# Side-chain changes in a minibinder against restriction endonuclease subunit R

The site on restriction endonuclease subunit R from Cyanobacteriota posed a mixed chemical problem. Acidic side chains lay among basic and nonpolar ones, beside loops rich in glycine, proline and amides. A binder had to cover this surface while compensating polar groups for the water they lost.

Target sequence: MTILNARNLSLEEVHRLFGFQKQYNDSFSNYLSLEPLTEAEQQELKQIQHDFDRYLTAGKVSEGQVKFLAVAPLLRLAGFYRYPIEIALEENIADIEVEDEDIKIKGRFDILAISKAKHTKPQIYFWVLLIESKNSQIDISTGLPQLLTYAYKNLDNQKSVWGLATNGRSYQFVYIEQGNPPIYYLLPELNLMEREGSSQLLQVLKAICQL

Starting 76-residue minibinder: MSRRLDDEERAELLDKLKRKLFPFYFRRFGPNYDMDEFERLFAEFVREVRGIYDEDEIRRRFREFKRRLKERWARQ

This is the structural model for those sequences.
């Protein structure tokens, strides 16, 4: 029995173990109805940018700071703090068995948003968004193996799962679909420190919150 | 202790098992997999469990099916 941790898996290993196929999609509008931001939301977003930029200017921003200073305020502003959303932090996934390889995969997600108003199966709530954060200096692609691994476990319960990998500055959304092969779609990378990108980032989060 | 599935539950189980079979097949043949071959392979399993509605028996036969595939592929 080989025990692996999702945090240590490469994207190549995740593709091999689960059969994921990578795709790209150029438009969030294929999946989401994006609404214009209110003036109040634009003002709040500027404050988040300003506050986070001060830390970026000072140097490396730790993973904990990324979560606290960028991810959390964005989620609050997008509506993730309100019913029916419940946020779970740093919980272990159920073990994933790959019996023919004699492998067990363990892992612990950073942030999972579920909807308490929606069940995928009896006693299983709908997974709205799965988030993996890194410190400001890490390539956000390093979060993809973890997102795919955790999503794969839940694809028995729902046909698709949204994921987000971030280092506080860059935001990579991924739409993960059940299938043969299972497919994940990389959406356009968004940047909190850019005017248009940051507005779209909040619009996307708001749209996902409403799923 | 086995549970007899209804038609919808059986279809859902078979769909789930198909999704488990794909990565098993993929690990043998890599990124150049043949989707038509995979579909034919799963059809073999569906025929083996035709008329079986016991969940535990279907799952047991699926494990045996994968074992036989692994042996078949080892001889190639």
């Amino acid at each position: 029995m080989t025990i692996l941790n999702a945090r240590n898996l490469s994207l190549e290993e995740v593709h091999r173990l689960f059969g994921f196929q990578k795709q790209y999609n150029d438009s969030f509008s294929n999946y989401l109805s994006l609404e214009p931001l209110t003036e109040a939301e634009q003002q709040e977003l500027k404050q988040i940018q300003h506050d986070f930029d001060r830390y970026l200017t000072a140097g490396k921003v730790s993973e904990g700071q990324v979560k606290f200073l960028a991810v959390a305020p964005l989620l609050r502003l997008a509506g993730f703090y309100r019913y029916p959303i419940e946020i779970a932090l740093e919980e272990n996934i159920a073990d994933i068995e790959v019996e023919d390889e004699d492998i067990k995969i363990k892992g612990r997600f950073d942030i999972l948003a579920i909807s308490k108003a929606k069940h995928t199966k009896p006693q299983i709530y709908f997974w709205v968004l799965l988030i993996e954060s890194k410190n400001s200096q890490i390539d956000i692609s390093t979060g993809l193996p973890q997102l795919l691994t955790y999503a794969y476990k839940n694809l028995d319960n729902q046909k698709s799962v949204w994921g987000l990998a971030t280092n506080g500055r860059s935001y990579q959304f991924v739409y993960i679909e059940q299938g043969n092969p299972p497919i994940y779609y990389l959406l356009p990378e968004l940047n909190l420190m850019e005017r248009e990108g940051s507005s779209q980032l909040l619009q996307v989060l708001k749209a996902i919150c409403q799923l | 202790m086995s549970r007899r599935l209804d038609d919808e539950e059986r279809a859902e189980l078979l769909d789930k098992l198909k999704r488990k079979l794909f990565p098993f097949y993929f690990r043998r043949f890599g990124p150049n997999y043949d989707m038509d071959e995979f579909e034919r392979l799963f059809a073999e399993f569906v025929r083996e469990v035709r008329g079986i509605y016991d969940e535990d028996e279907i799952r047991r036969r699926f494990r045996e099916f994968k074992r036989r595939l692994k042996e078949r592929w080892a001889r190639q």

All structures, and all judgments of whether binding rose, fell or held, were computed rather than measured.

The starting design faced the target mainly through its first helix. Each candidate was built from the running best, initially this design, and compared with it. Residues belong to the binder unless assigned to the target.

## Phe22Val and Arg27Tyr

In the variant with valine in place of Phe22 and tyrosine in place of Arg27, the predicted hold on the target was far weaker. On the first helix, Phe22 had rested against target Gly19, Asn180, Pro181 and Pro182, while Arg27 had paired with target Asp100 and hydrogen-bonded to the backbone of target Leu17. The candidate could not be placed reliably, and losing either the ring or the charge may have been responsible.

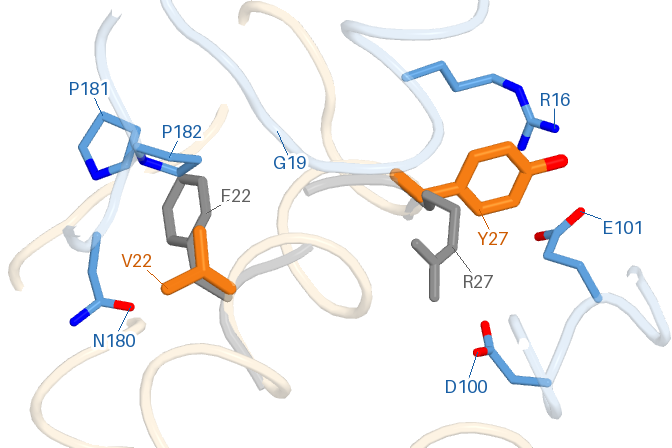
Phe22Val and Arg27Tyr laid onto the earlier pose, with old side chains gray, new ones orange, and target residues including Asp100 and Pro181 blue. Dashes in these pictures mark polar contacts in a single prediction; a bond that most other predictions lack is treated as absent in the text.

## Arg19Leu

With leucine in place of Arg19, predicted binding was roughly maintained. The arginine, on the first helix, had leaned on target Gln178. Leucine kept that contact and reached target Gly179, suggesting that a hydrocarbon side chain could stand in for arginine's stem. The change was not kept.

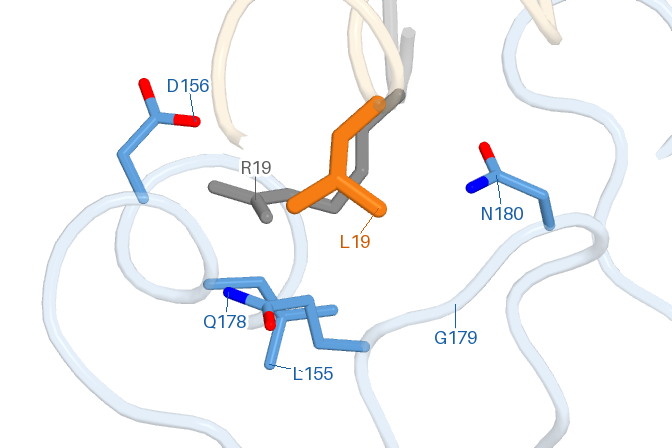
Arg19Leu beside target Gln178 and Gly179.

## Arg19Ala and Lys70Ala

The computed outcome of alanine in place of both Arg19 and Lys70 was a large loss of binding. Arg19 had met target Gln178, and Lys70, on the third helix, had hydrogen-bonded to the backbone of target Asp100. No dependable complex emerged. Alanine offers little reach and no side-chain donor, so either truncation could have mattered.

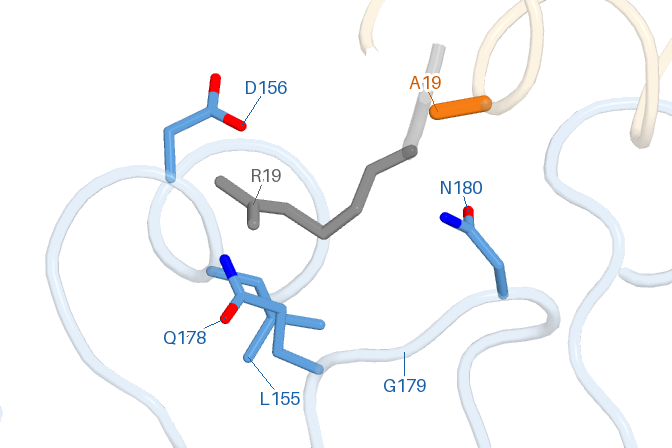
Arg19Ala beside target Asp156 and Gln178.

## Arg19Gln

The binding prediction for glutamine in place of Arg19 was a loss. The pose became uncertain, leaving the contact with target Gln178 unconfirmed. Since leucine had been tolerated, lost charge alone was an unlikely cause, and a neutral amide may simply have packed less well here.

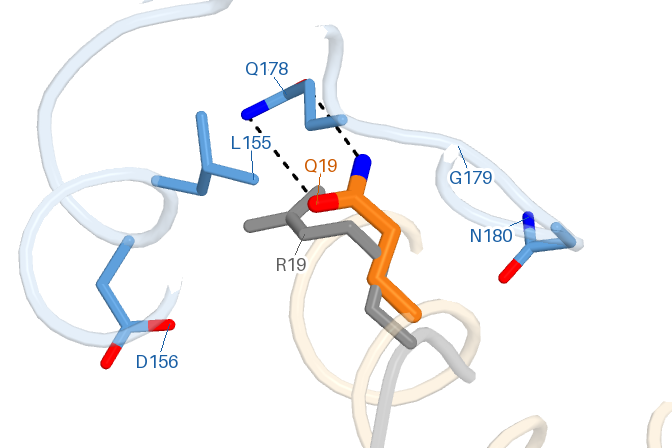
Arg19Gln near target Gln178 and Gly179.

## Lys20Arg

In the variant with arginine in place of Lys20, the modelled hold on the target was far stronger. Both residues formed a salt bridge from the first helix to target Asp156, so the pairing alone did not explain the gain. Arginine's broad, flat guanidinium group may have met the carboxylate with better geometry. This candidate became the running best.

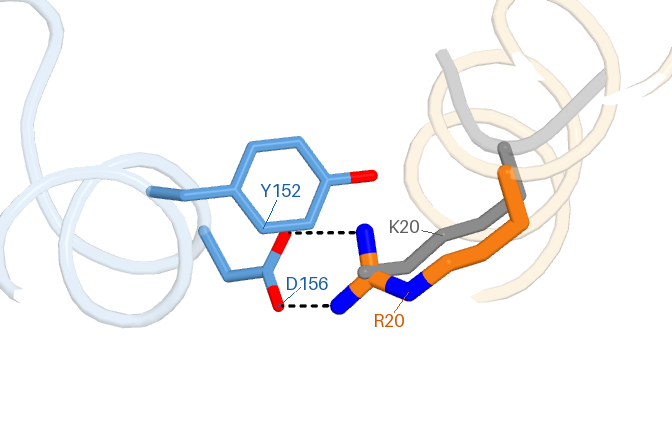
Lys20Arg with target Tyr152 and Asp156.

## Arg20Lys and Pro23Arg

With lysine in place of Arg20 and arginine in place of Pro23, expected binding was greatly reduced. The first change undid the preceding one at target Asp156. The second put a long, charged side chain where compact proline, on the first helix, had lain against target Phe18. Crowding was plausible, but there was no trustworthy pose to show it.

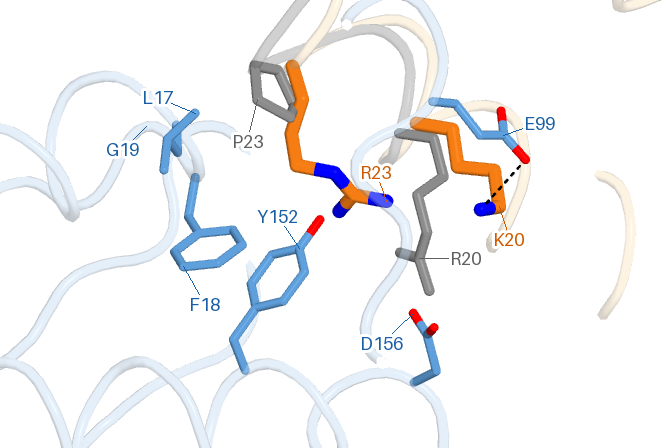
Arg20Lys and Pro23Arg with target Phe18, Tyr152 and Asp156.

## Met35Gln

The predicted outcome of glutamine in place of Met35 was a large loss of binding. Methionine, on the second helix, had touched target Asn180. Its more polar replacement left the binder's placement unresolved, and that modest contact did not explain so large an effect.

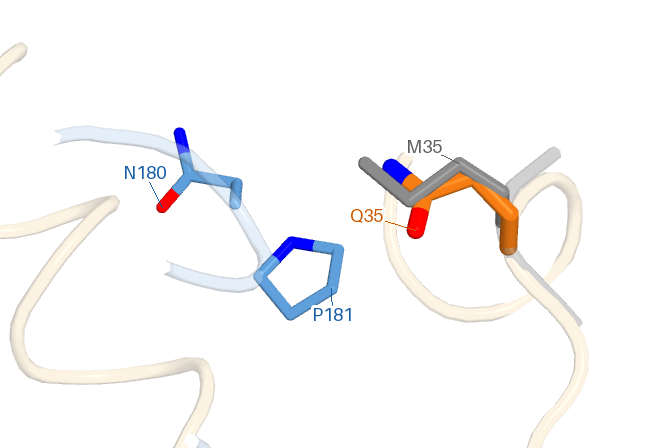
Met35Gln beside target Asn180 and Pro181.

## Pro23Arg, Phe24Met, Phe65Tyr and Ala74Arg

The computed call for arginine in place of Pro23, methionine in place of Phe24, tyrosine in place of Phe65 and arginine in place of Ala74 was a large loss. Pro23 and Phe24 had contacted target Phe18 and Asp100, respectively, whereas the two third-helix positions had no lasting partners. No reliable complex was found. Suspicion fell on the first-helix changes, though neither was isolated.

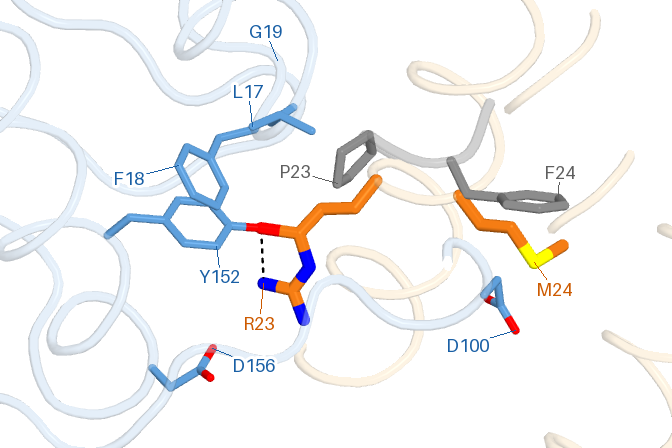
Pro23Arg and Phe24Met near target Phe18 and Asp100.

## Arg19Ser, Arg20Ala, Arg27His and Arg63His

In the variant with serine in place of Arg19, alanine in place of Arg20 and histidine in place of both Arg27 and Arg63, the predicted hold was far weaker. In the running best, Arg19 and Arg20 both paired with target Asp156, Arg27 paired with target Asp100 and Glu101, and Arg63 grazed target Glu99. Stripping so much positive charge from opposite these acids probably accounted for the lack of a settled pose.

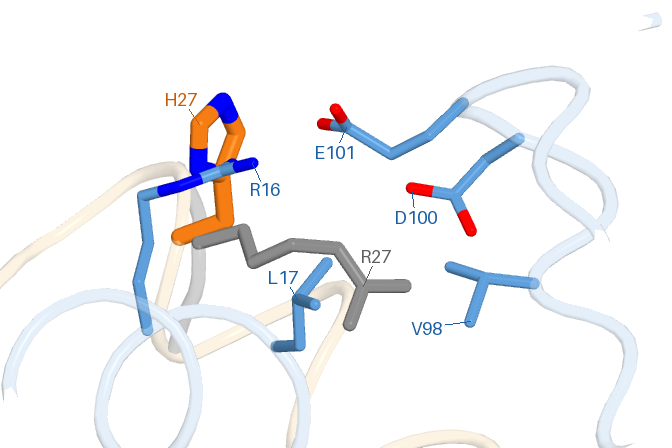
Arg27His laid onto the earlier pose, near target Asp100 and Glu101.

## Arg19Asn and Tyr33Trp

With asparagine in place of Arg19 and tryptophan in place of Tyr33, modelled binding was sharply reduced. Asparagine could not reproduce the salt bridge to target Asp156, and tryptophan enlarged a loop residue that had rested on target Pro181. The complex was too uncertain to show which mattered.

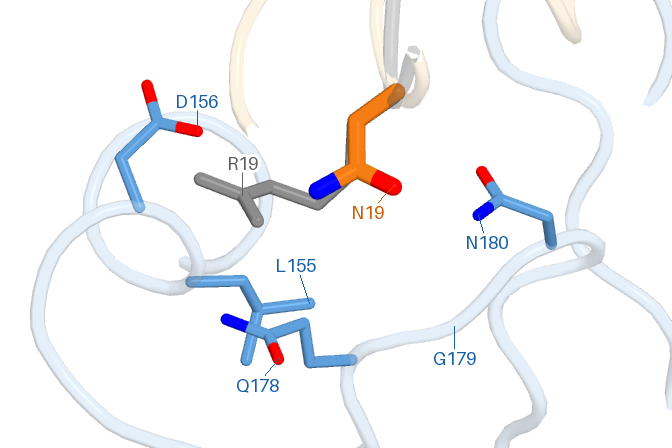
Arg19Asn laid onto the earlier pose, near target Asp156 and Gln178.

## Lys16Ile and Phe26Tyr

The predicted outcome of isoleucine in place of Lys16 and tyrosine in place of Phe26 was a gain in binding. Both lay on the first helix. Isoleucine contacted target Asp156 as lysine had, while tyrosine kept the ring's contact with target Gly19 and added target Arg16. Elsewhere, Glu12 met target Lys121 and Arg63 settled against target Glu99. Broader packing may have helped, but neither change could be credited alone. Both entered the running best.

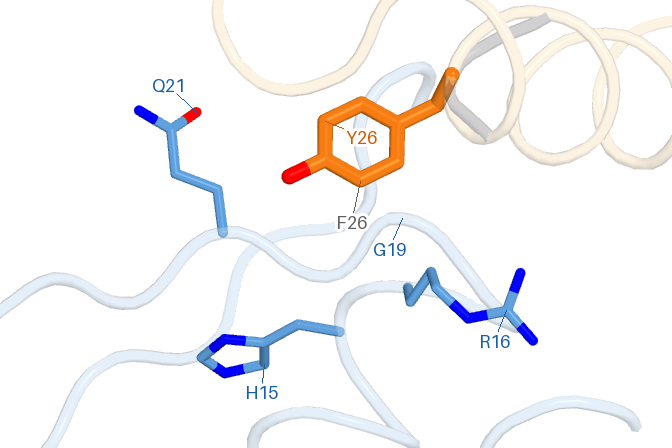
Phe26Tyr beside target Arg16 and Gly19.

## Arg28Gln

The binding prediction for glutamine in place of Arg28 was no real change. Neither side chain made a persistent target contact from this first-helix position, which probably explained the tolerance. The running best retained Arg28.

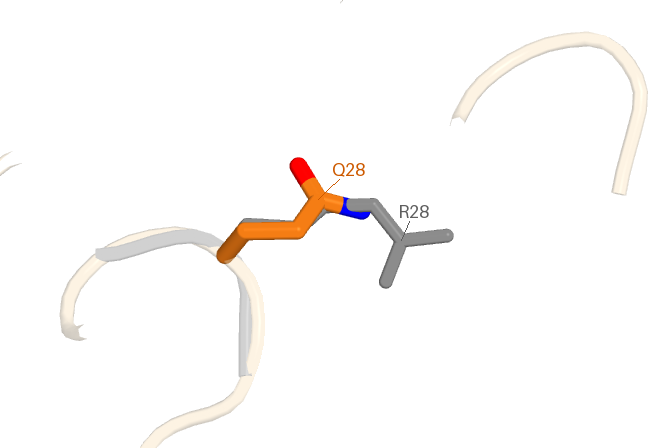
Arg28Gln, with no target residue close enough to be drawn.

## Arg20Lys

In the variant with lysine in place of Arg20, the computed hold on the target was far weaker. Lysine preserved the salt bridge to target Asp156 but lacked arginine's packing against target Tyr152. Ile16's packing and Arg19's salt bridge at target Asp156 also disappeared. Charge alone thus seemed insufficient, and arginine may have helped organize the neighbouring contacts.

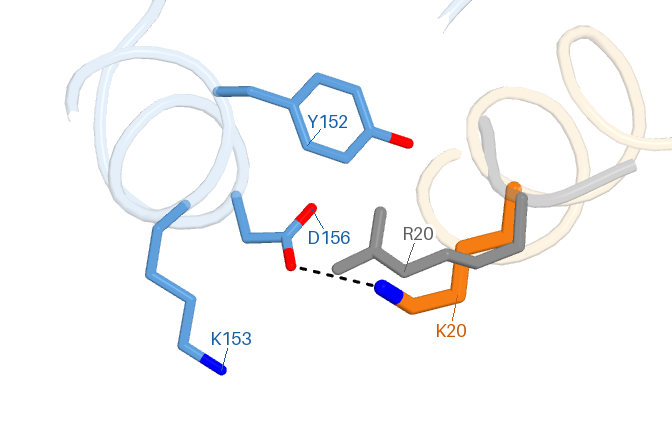
Arg20Lys with target Tyr152, Lys153 and Asp156.

## Ile16Trp and Arg27Val

With tryptophan in place of Ile16 and valine in place of Arg27, predicted binding fell steeply, and no credible pose remained. Valine could supply neither arginine's salt bridges to target Asp100 and Glu101 nor a side-chain hydrogen bond to target Leu17. Tryptophan's bulk, where isoleucine had met target Asp156, may also have contributed.

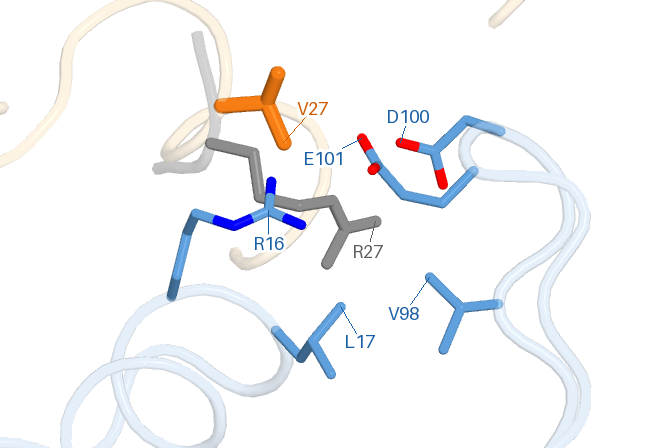
Arg27Val laid onto the earlier pose, near target Leu17, Asp100 and Glu101.

## Tyr26Leu and Phe38Thr

The modelled outcome of leucine in place of Tyr26 and threonine in place of Phe38 was a large loss of binding. Tyrosine had covered target Arg16 and Gly19, whereas leucine only brushed target His15 and Gly19. On the second helix, threonine lost phenylalanine's contact with target Asn180. The smaller side chains apparently fell short of surfaces the rings had reached, though their effects were not separated.

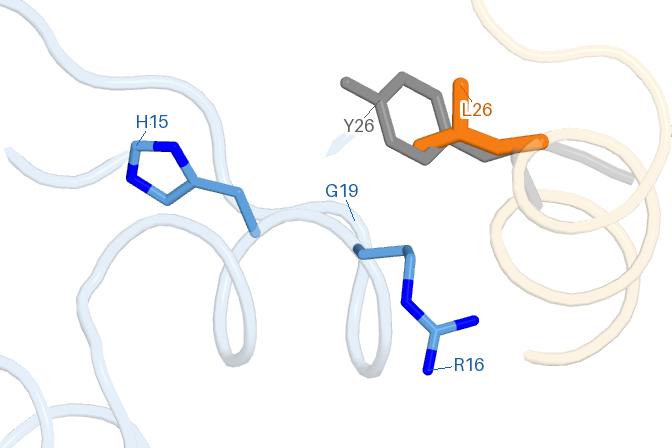
Tyr26Leu near target His15, Arg16 and Gly19.

## Arg20Leu and Phe22Glu

The computed call for leucine in place of Arg20 and glutamate in place of Phe22 was a large loss. Leucine removed the charge facing target Asp156, and glutamate put a carboxylate, which is costly to bury, where a ring had covered target Asn180, Pro181 and Pro182. Either could have explained why the candidate found no definite placement.

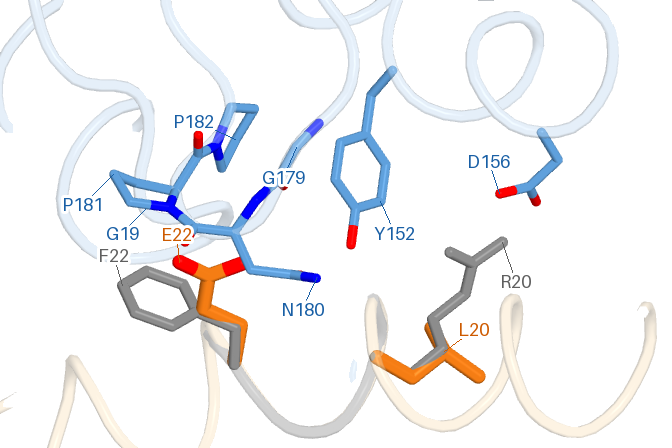
Arg20Leu and Phe22Glu laid onto the earlier pose, near target Asp156 and Pro181.

## Arg3Lys, Pro23Ala, Met35Gln and Asp36Ala

In the variant with lysine in place of Arg3, glutamine in place of Met35 and alanine in place of both Pro23 and Asp36, the predicted hold was stronger. Ala23 kept the contact with target Phe18 and may have suited the helix better than proline. Gln35 hydrogen-bonded to the backbone of target Asn180, which methionine had only skimmed. Positions 3, in a loop, and 36, on the second helix, had no stable target contact before or after.

Glutamine at position 35 had fared badly alone in an earlier background, so its effect may have depended on context, and no single change could take the credit. All four were kept.

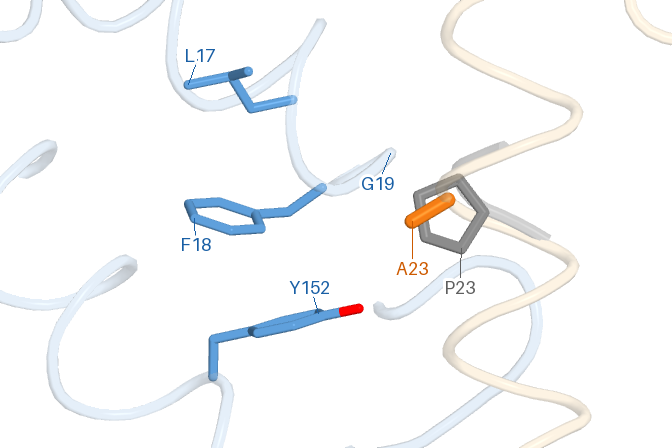
Pro23Ala near target Leu17, Phe18, Gly19 and Tyr152.

## The final design

This last candidate was the best overall, with a confidently modelled interface and far better predicted binding than the start. It carried Lys3, Ile16, Arg20, Ala23, Tyr26, Gln35 and Ala36.

Final sequence: MSKRLDDEERAELLDILKRRLFAFYYRRFGPNYDQAEFERLFAEFVREVRGIYDEDEIRRRFREFKRRLKERWARQ

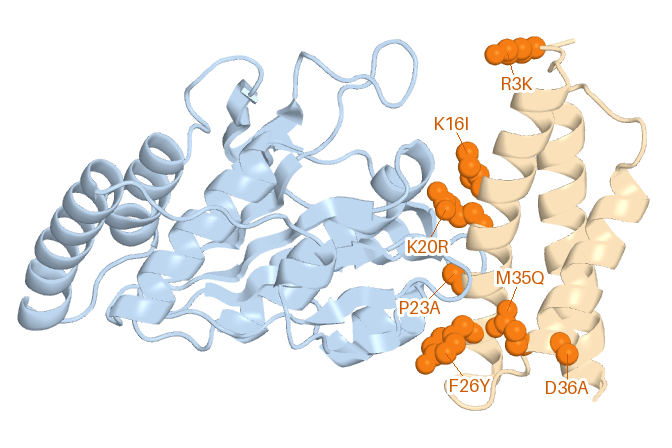
The final complex, with the target pale blue, the binder pale orange and side chains that differ from the start as orange spheres.

## What the target wanted from a binder

The predictions favored a first helix presenting arginines to the target's acids. The clearest case was Arg20, against target Asp156 and Tyr152, where lysine was much poorer. Arg27 linked target Asp100 with the backbone of target Leu17, although it was only ever changed in combination. Position 19 accepted arginine or, in the starting background, leucine.

The favored designs also kept aromatic rings at positions 22, 24, 26 and 38, and a compact residue at 23 against target Phe18. In the final model, Gln35 and Lys70 added hydrogen bonds to the target's backbone, and Lys66 paired with target Glu99.

The predictions argued against glutamine at position 19 and, on the weaker evidence of combined changes, against removing the interface arginines, shrinking the rings, or placing an acid at 22 or a long, charged side chain at 23.